# Refining a minibinder against a HicA family toxin

The target was an addiction module toxin of the HicA family.

Target sequence: MSGRLPTLKARDLISVFKKLGFNEVRHRGAHICFKHPDGRFTLVPYHSSEDIGRGLLRQILREINIPPDELLKLL

Starting minibinder: DELREIAEKVLAKADRGEFISEEEFRRFEKFFLKEAVELGYDRENYRLVMRRLSRSEIIDIARDFYEELQ

Predicted complex (target, then binder):
Amino acid sequence: MSGRLPTLKARDLISVFKKLGFNEVRHRGAHICFKHPDGRFTLVPYHSSEDIGRGLLRQILREINIPPDELLKLL
Amino acid sequence: DELREIAEKVLAKADRGEFISEEEFRRFEKFFLKEAVELGYDRENYRLVMRRLSRSEIIDIARDFYEELQ
């Protein structure tokens, strides 16, 4: 069931965030902020054409309490 | 109130490239955690996000929040 986390482009992760109910709130410097109405948020590096490494992706998923399997279903 | 004044001083020091002590930075962080929770951010989630950021990144994010409050 559970597999290794992929590398993702920022735009793919952003698409998943929108499916989960997150919206871009503020963007300055090297990060874009995404906030959910329930109070969760996270920061994504601002390089939409580059991959997000698996380590950072794992940290982001932990921050917003999303299991890897759920992420994979929404890709 | 006192935390707000310290936070504003830290932001000004950051703009000028001045030294910020550990105590000043800790009080700055306390202020912005309080403000974020009042704005509806989840406390635990906020703490996790900030843990992976450098001091300079934290200051940049906090500056954005401060501008929103104006």
């Amino acid at each position: 069931m559970s597999g290794r986390l992929p590398t993702l482009k920022a735009r793919d992760l952003i698409s998943v965030f929108k499916k989960l109910g997150f919206n871009e709130v503020r963007h300055r410097g090297a990060h874009i902020c995404f906030k959910h109405p329930d109070g969760r948020f996270t920061l994504v590096p601002y390089h939409s054409s580059e991959d997000i490494g698996r380590g950072l992706l794992r940290q982001i998923l932990r921050e917003i309490n999303i299991p890897p399997d759920e992420l994979l279903k929404l890709l | 109130d006192e935390l707000r004044e310290i936070a504003e001083k830290v932001l000004a020091k950051a703009d000028r490239g001045e030294f910020i002590s550990e105590e000043e930075f800790r009080r700055f962080e306390k202020f912005f955690l309080k403000e974020a929770v009042e704005l509806g951010y989840d406390r635990e989630n906020y703490r996790l996000v900030m843990r992976r950021l450098s001091r300079s990144e934290i200051i940049d994010i906090a500056r954005d929040f401060y501008e929103e409050l104006q």

All structures and binding effects described here were predicted by computation, and none was measured in an experiment.

## The binder's central loop and the target's F41

The first candidate made the edits Y41S/L53F on the starting design, which served as the template. The binder's Y41 lay in a loop against the target's K35 and F41, and L53, in the next loop, touched the target's L43. The modelled interface deteriorated. Serine lost K35, while F53 reached the target's H31 as the binder's E57 let go of it. The shorter side chain at 41 may have cost useful packing.

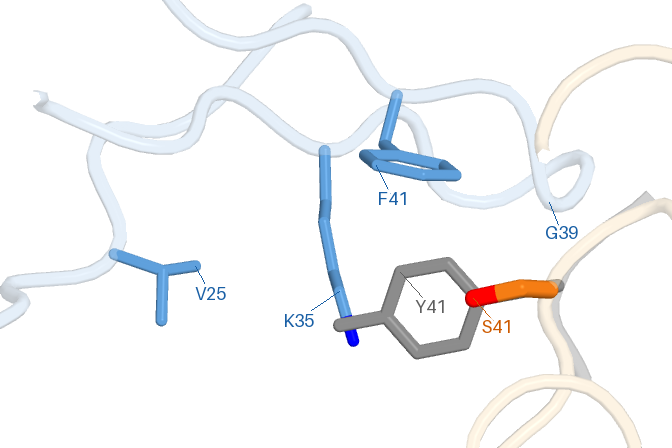
Y41S beside the target's K35 and F41, with the old side chain in gray, the new one in orange and target residues in blue. Each close-up shows one of several predicted models, with close polar atoms joined by dashes; some don't hold up in repeat predictions, and the text doesn't count them.

Y41Q/M50F changed the same tyrosine along with M50, a helix 3 residue that rested on the target's F41. Again the modelled interface deteriorated. Q41 touched only the target's G39, F50 hardly reached F41, and the binder's D42 lost its backbone hydrogen bond to G39. Both candidates suggested that position 41 needed a sizable nonpolar surface, though neither tested it alone.

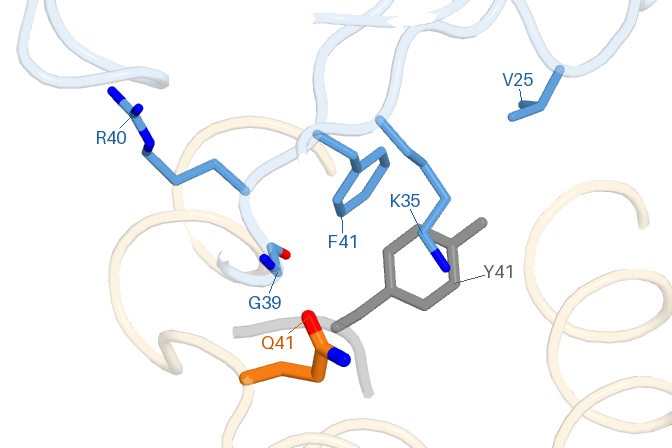
Y41Q with the target's K35, G39 and F41.

## Helices 3 and 4 along the target's strands and helix

D64S replaced a helix 4 aspartate that touched the target's R26 and formed a salt bridge with its R28. The modelled interface was essentially unchanged, and the template was kept. Serine only grazed R28, so the bridge probably contributed little, as is common for charge pairs exposed to water.

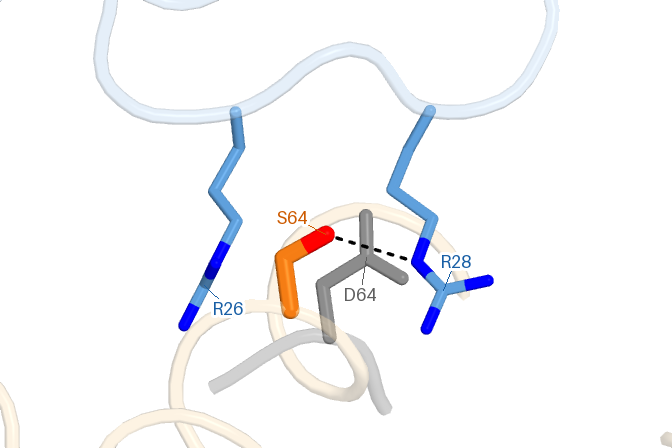
D64S near the target's R26 and R28.

In helix 3, N45S/L48R altered an asparagine that touched the target's R40 and hydrogen-bonded to the backbone of its F41 and E63, plus a leucine that leaned on E63. This made little difference to the modelled interface, and neither edit was retained. S45 kept the bond to E63, and R48 still touched that residue. New contacts from helix 4 may have offset those lost.

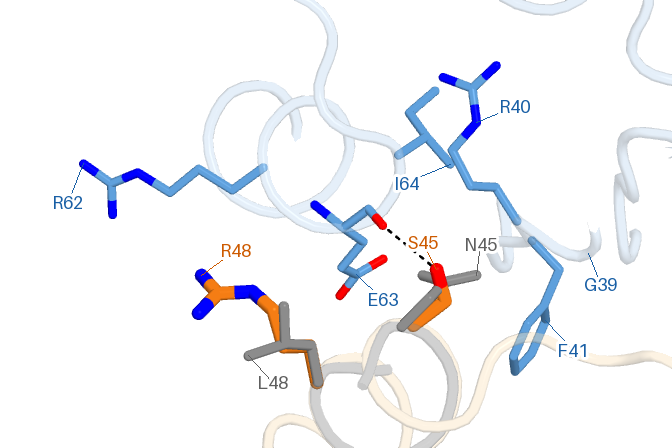
N45S/L48R among the target's R40, F41, R62 and E63.

Next came R52H/I61S. R52, in helix 3, hydrogen-bonded to the target's T42 and the backbone of L43, lay against its L56 and Q59, and formed a salt bridge with its E63. I61, in helix 4, touched the target's L43. The modelled interface deteriorated sharply, and the binder could no longer be placed reliably. Histidine, shorter and usually neutral, probably could not span strand and helix as arginine had, although losing I61 may also have mattered.

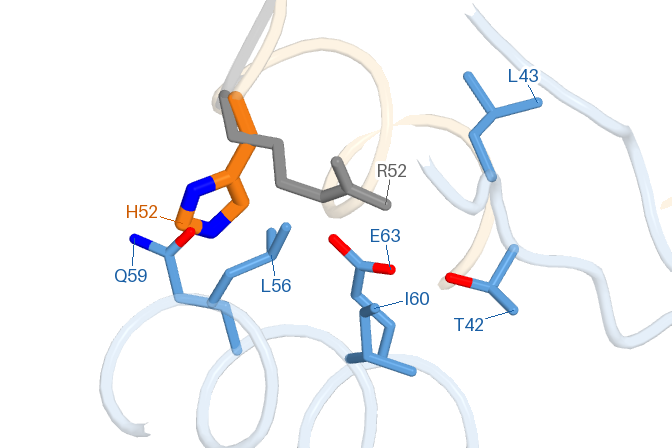
R52H laid onto the template's pose, with the target's T42, L43, L56, Q59 and E63.

S56E/D64S edited S56, a helix 4 residue with no stable target contact, together with the aspartate that paired with the target's R28. The modelled interface held steady, so the template stayed. E56 found no lasting partner, while S64 touched the target's R26 and R28 and made a backbone hydrogen bond to R26. The charge at 64 again appeared dispensable.

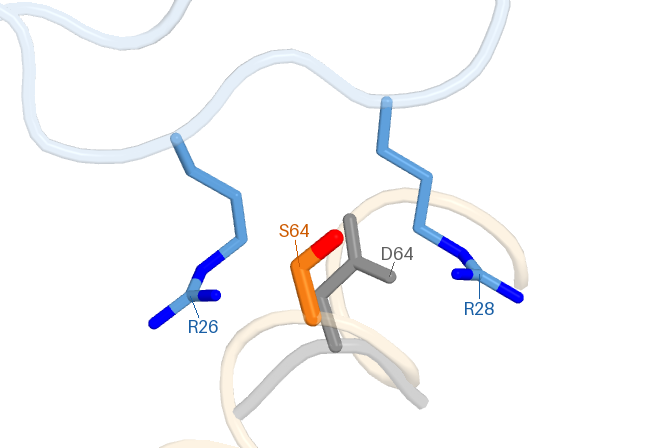
D64S with the target's R26 and R28.

R52E/E67D reversed the charge of the arginine facing the target's E63 and shortened a helix 4 glutamate that formed salt bridges with the target's R26 and R28. A severe deterioration of the modelled interface followed, with no dependable pose. An acid at 52 would be expected to repel E63, and both candidates that removed R52 pointed to its importance, though each carried a second edit.

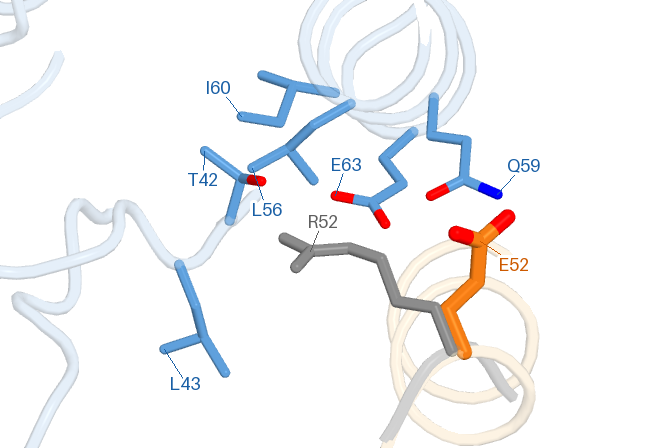
R52E laid onto the template's pose, near the target's T42, L43 and E63.

V49W enlarged a helix 3 valine nestled among the target's F41, L43 and E63. With this edit alone, the modelled interface deteriorated greatly. No convincing arrangement of the complex emerged, most likely because the indole ring was too large for the space that valine had filled.

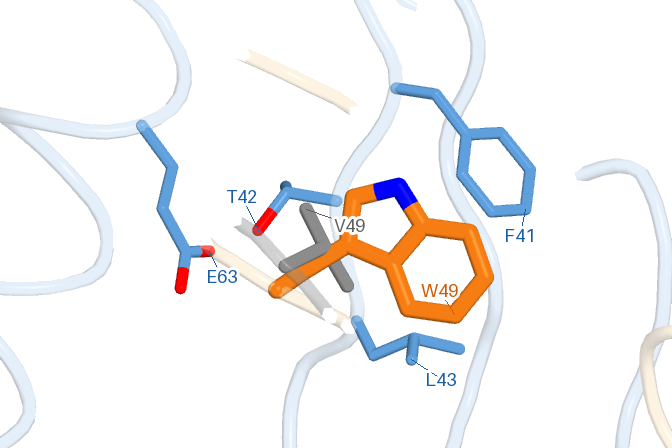
V49W among the target's F41, T42, L43 and E63.

## Around the target's K35, F41 and L43

L39M/Y41I changed a helix 2 leucine that only brushed the target's K35, and the loop tyrosine that lay against its K35 and F41. The modelled interface improved, and this candidate became the template. I41 kept both of tyrosine's partners, M39 made a backbone hydrogen bond to K35, and the binder's I61 gained the target's H31, although D64 lost its salt bridge. Isoleucine may have preserved nonpolar packing while letting the nearby backbone settle against K35, but the credit belonged to the pair.

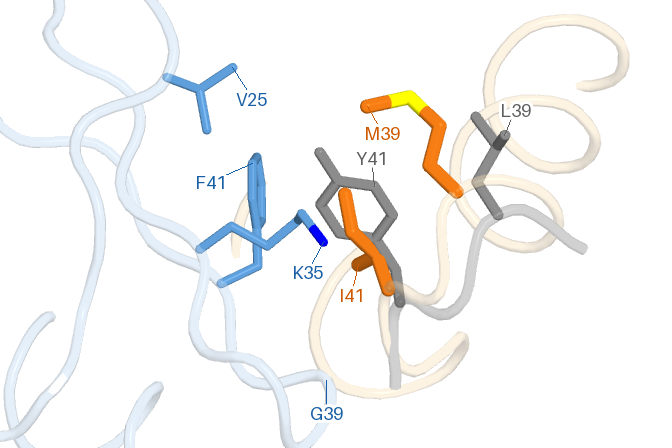
L39M/Y41I beside the target's V25, K35, G39 and F41.

On this template, V49I/D64E lengthened the valine among the target's F41, L43 and E63, and the aspartate that now only skimmed its R26, R28 and G29. The modelled interface deteriorated markedly. I49 added the target's T42 and E64 lay against both arginines, but the binder's M50 lost F41 and its E67 lost the bridge to R26. Taken with V49W, this suggested little spare room at 49, without clearing D64E.

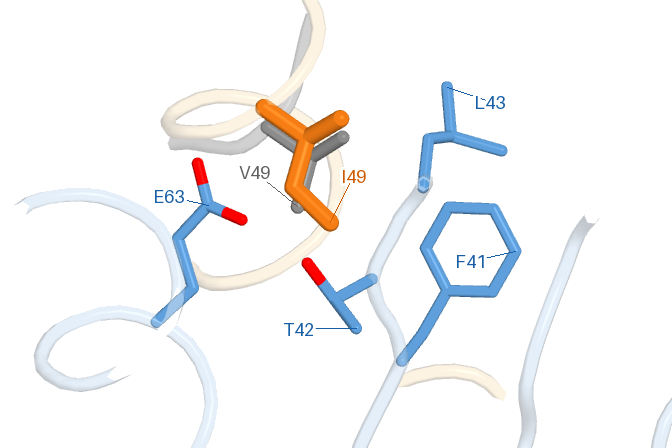
V49I with the target's F41, T42, L43 and E63.

I41Q/L48R replaced the isoleucine resting on the target's K35 and F41 and the leucine beside its E63. The result was a large deterioration of the modelled interface. Q41 lost K35, and R48 made only glancing contact with the target's R62 and E63. Since L48R had been tolerated in an earlier pairing, the polar residue at 41 was the likelier cause.

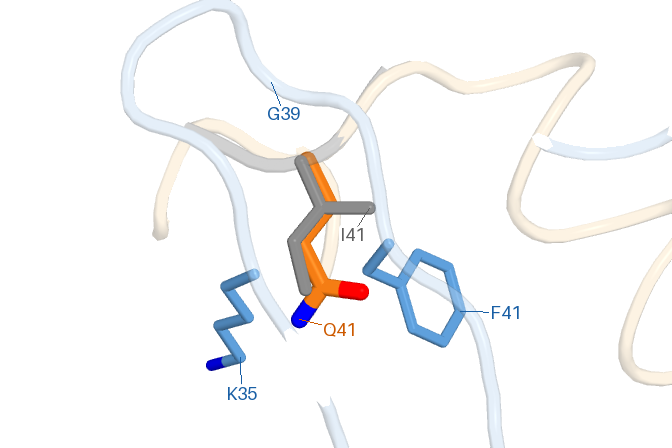
I41Q near the target's K35, G39 and F41.

## Helices 2 and 4

F32Y added a hydroxyl to a helix 2 phenylalanine that had no consistent contact with the target. The modelled interface improved, and the edit joined the template. Y32 had no steady partner either, but the binder's pose shifted. Its E35 formed salt bridges with the target's R26 and R28 and its M39 reached R26, while D42 and N45 gave up their hydrogen bonds to the target's backbone. The benefit probably came from this closer engagement of helix 2, though the contacts did not explain how the hydroxyl caused it.

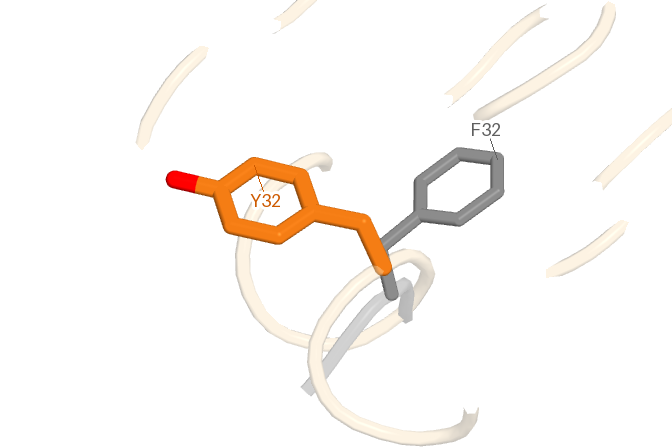
F32Y with the old binder laid onto the new pose and no target residue close enough to draw.

In the shifted pose, L48Q/D64S changed a leucine that no longer held any target residue and an aspartate that bridged to the target's R28 and hydrogen-bonded to the backbone of its G29. The modelled interface improved again, making this the new template. Q48 stayed free of the target, and S64 simply rested on R28. The contacts offered no clear explanation. Glutamine may have suited an exposed site better than leucine, or D64S, previously neutral, may have acted differently in this pose.

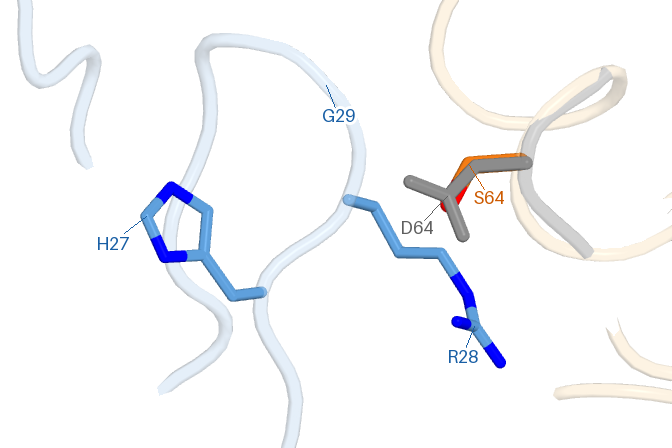
D64S beside the target's H27, R28 and G29.

E35Y/F65I replaced the helix 2 glutamate paired with the target's R26 and R28, and a helix 4 phenylalanine lying against R28. The modelled interface deteriorated drastically, leaving no trustworthy pose. Arginine interacts well with both carboxylates and aromatic rings, so disturbing both partners plausibly undid this patch.

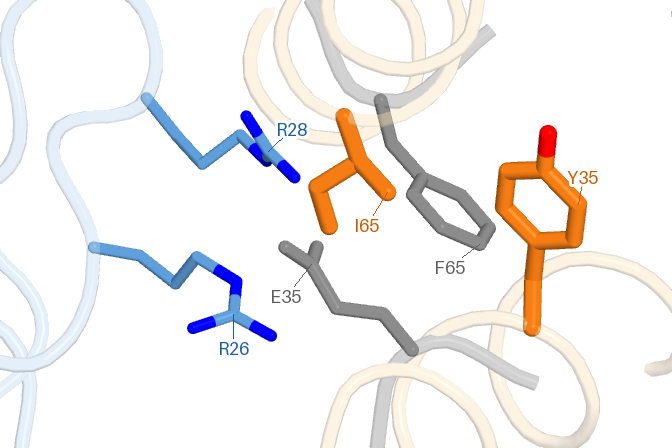
E35Y/F65I laid onto the template's pose, with the target's R26 and R28.

## The surface around the target's H31 and L43

I61V trimmed a helix 4 isoleucine that touched the target's R28 and H31. No appreciable change appeared in the modelled interface, and the template kept isoleucine. Valine reached the same residues, suggesting that the extra carbon was not essential.

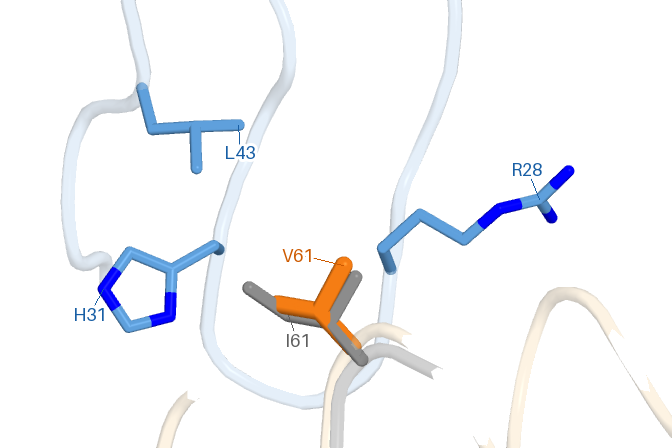
I61V among the target's R28, H31 and L43.

M50R/E57D altered a helix 3 methionine at the fringe of the target's L43 and a helix 4 glutamate lying on its H31. Here the modelled interface deteriorated steeply. R50 found no stable partner and D57 scarcely reached H31. The binder's E35 lost its salt bridges while D42 and N45 regained earlier contacts, which suggested a slide back toward the old pose.

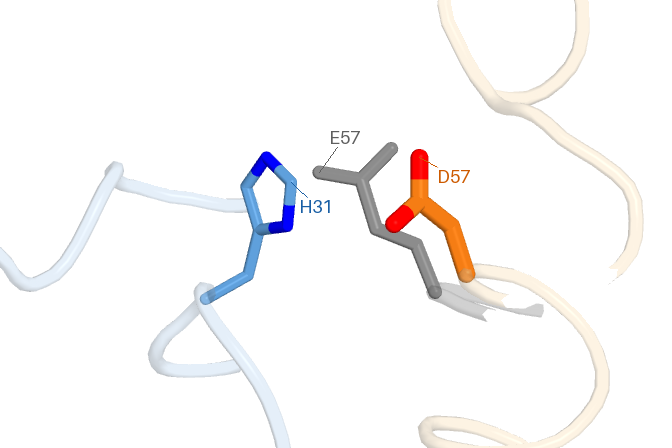
E57D near the target's H31, with the old binder laid onto the new pose.

L53F/I61Q exchanged the loop leucine on the target's L43 and the isoleucine against its R28 and H31. The modelled interface deteriorated substantially. F53 touched both H31 and L43, but Q61 made only faint contacts, and the binder's E35 lost R28 as the old hydrogen bonds of D42 and N45 returned. Bulk at 53, polarity at 61, or both may have unsettled the shifted pose.

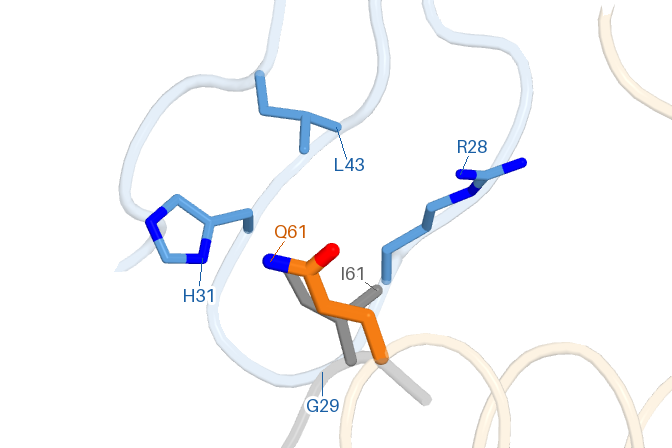
I61Q with the target's R28, G29, H31 and L43.

I41E/L53Y put an acid in place of the isoleucine on the target's K35 and F41, and a tyrosine in place of the leucine on its L43. A major deterioration of the modelled interface resulted, and the binder's position became uncertain. Any attraction to K35 apparently failed to make up for lost nonpolar packing at 41 or added bulk at 53.

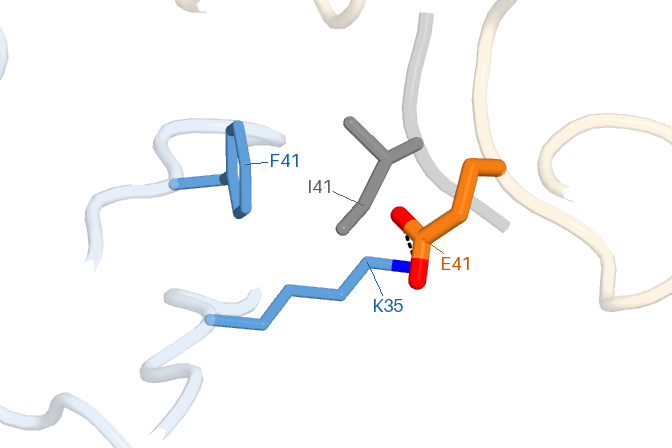
I41E beside the target's K35 and F41.

M50V/L53K changed the methionine that grazed the target's L43 and the leucine that sat against it. The modelled interface deteriorated heavily, with no reliable placement of the binder. Lysine may have brought a charge onto a nonpolar patch, and valine, which favors helices less than methionine, may have weakened helix 3.

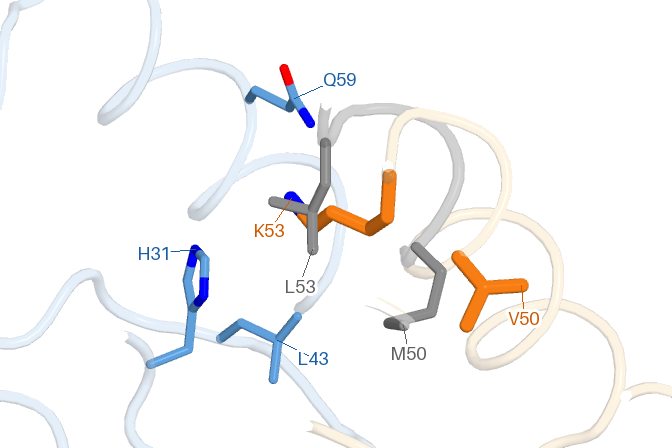
M50V/L53K near the target's H31, L43 and Q59.

## The interface as a whole

The best design carried F32Y/L39M/Y41I/L48Q/D64S. Its modelled interface was greatly improved over the start, and its pose was predicted with confidence.

Final sequence: DELREIAEKVLAKADRGEFISEEEFRRFEKFYLKEAVEMGIDRENYRQVMRRLSRSEIIDIARSFYEELQ

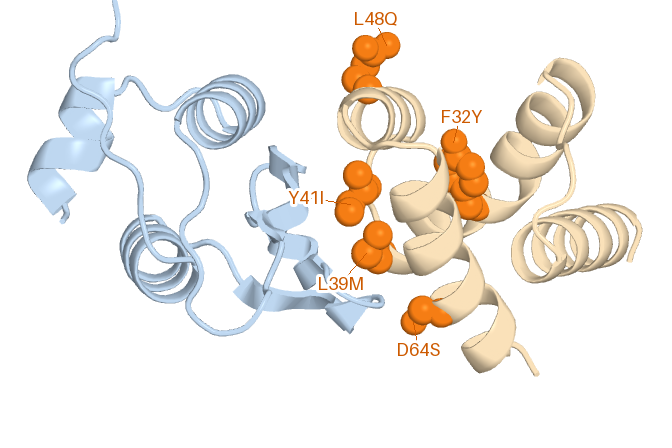
The final complex, with the target in pale blue, the binder in pale orange and side chains that differ from the start as orange spheres.

The predictions favored a binder that covered the target's F41 and L43 with closely fitting, largely nonpolar side chains: isoleucine at 41, tyrosine at 46 (never varied), a small valine at 49 and leucine at 53. Beside them, arginine at 52 linked the target's T42 and L43 to its E63. The target's R26 and R28 were best met by glutamate at 35, with the binder's F65 and E68 also engaging R28. Methionine at 39 lay across the target's R26, C33 and F41, and either isoleucine or valine at 61 served against its R28 and H31. Tyrosine was preferred at 32 despite having no steady target contact, while 48 and 64 could be polar and uncharged.

The predictions argued against enlarging the binder's V49, replacing R52, putting serine, glutamine or glutamate at 41, and placing an aromatic or charged residue at 53. They also disfavored polar residues at 61, substitutions at 50, and the joint loss of E35 and F65. Apart from V49W, these warnings came from paired edits, so they applied most firmly to the combinations tried.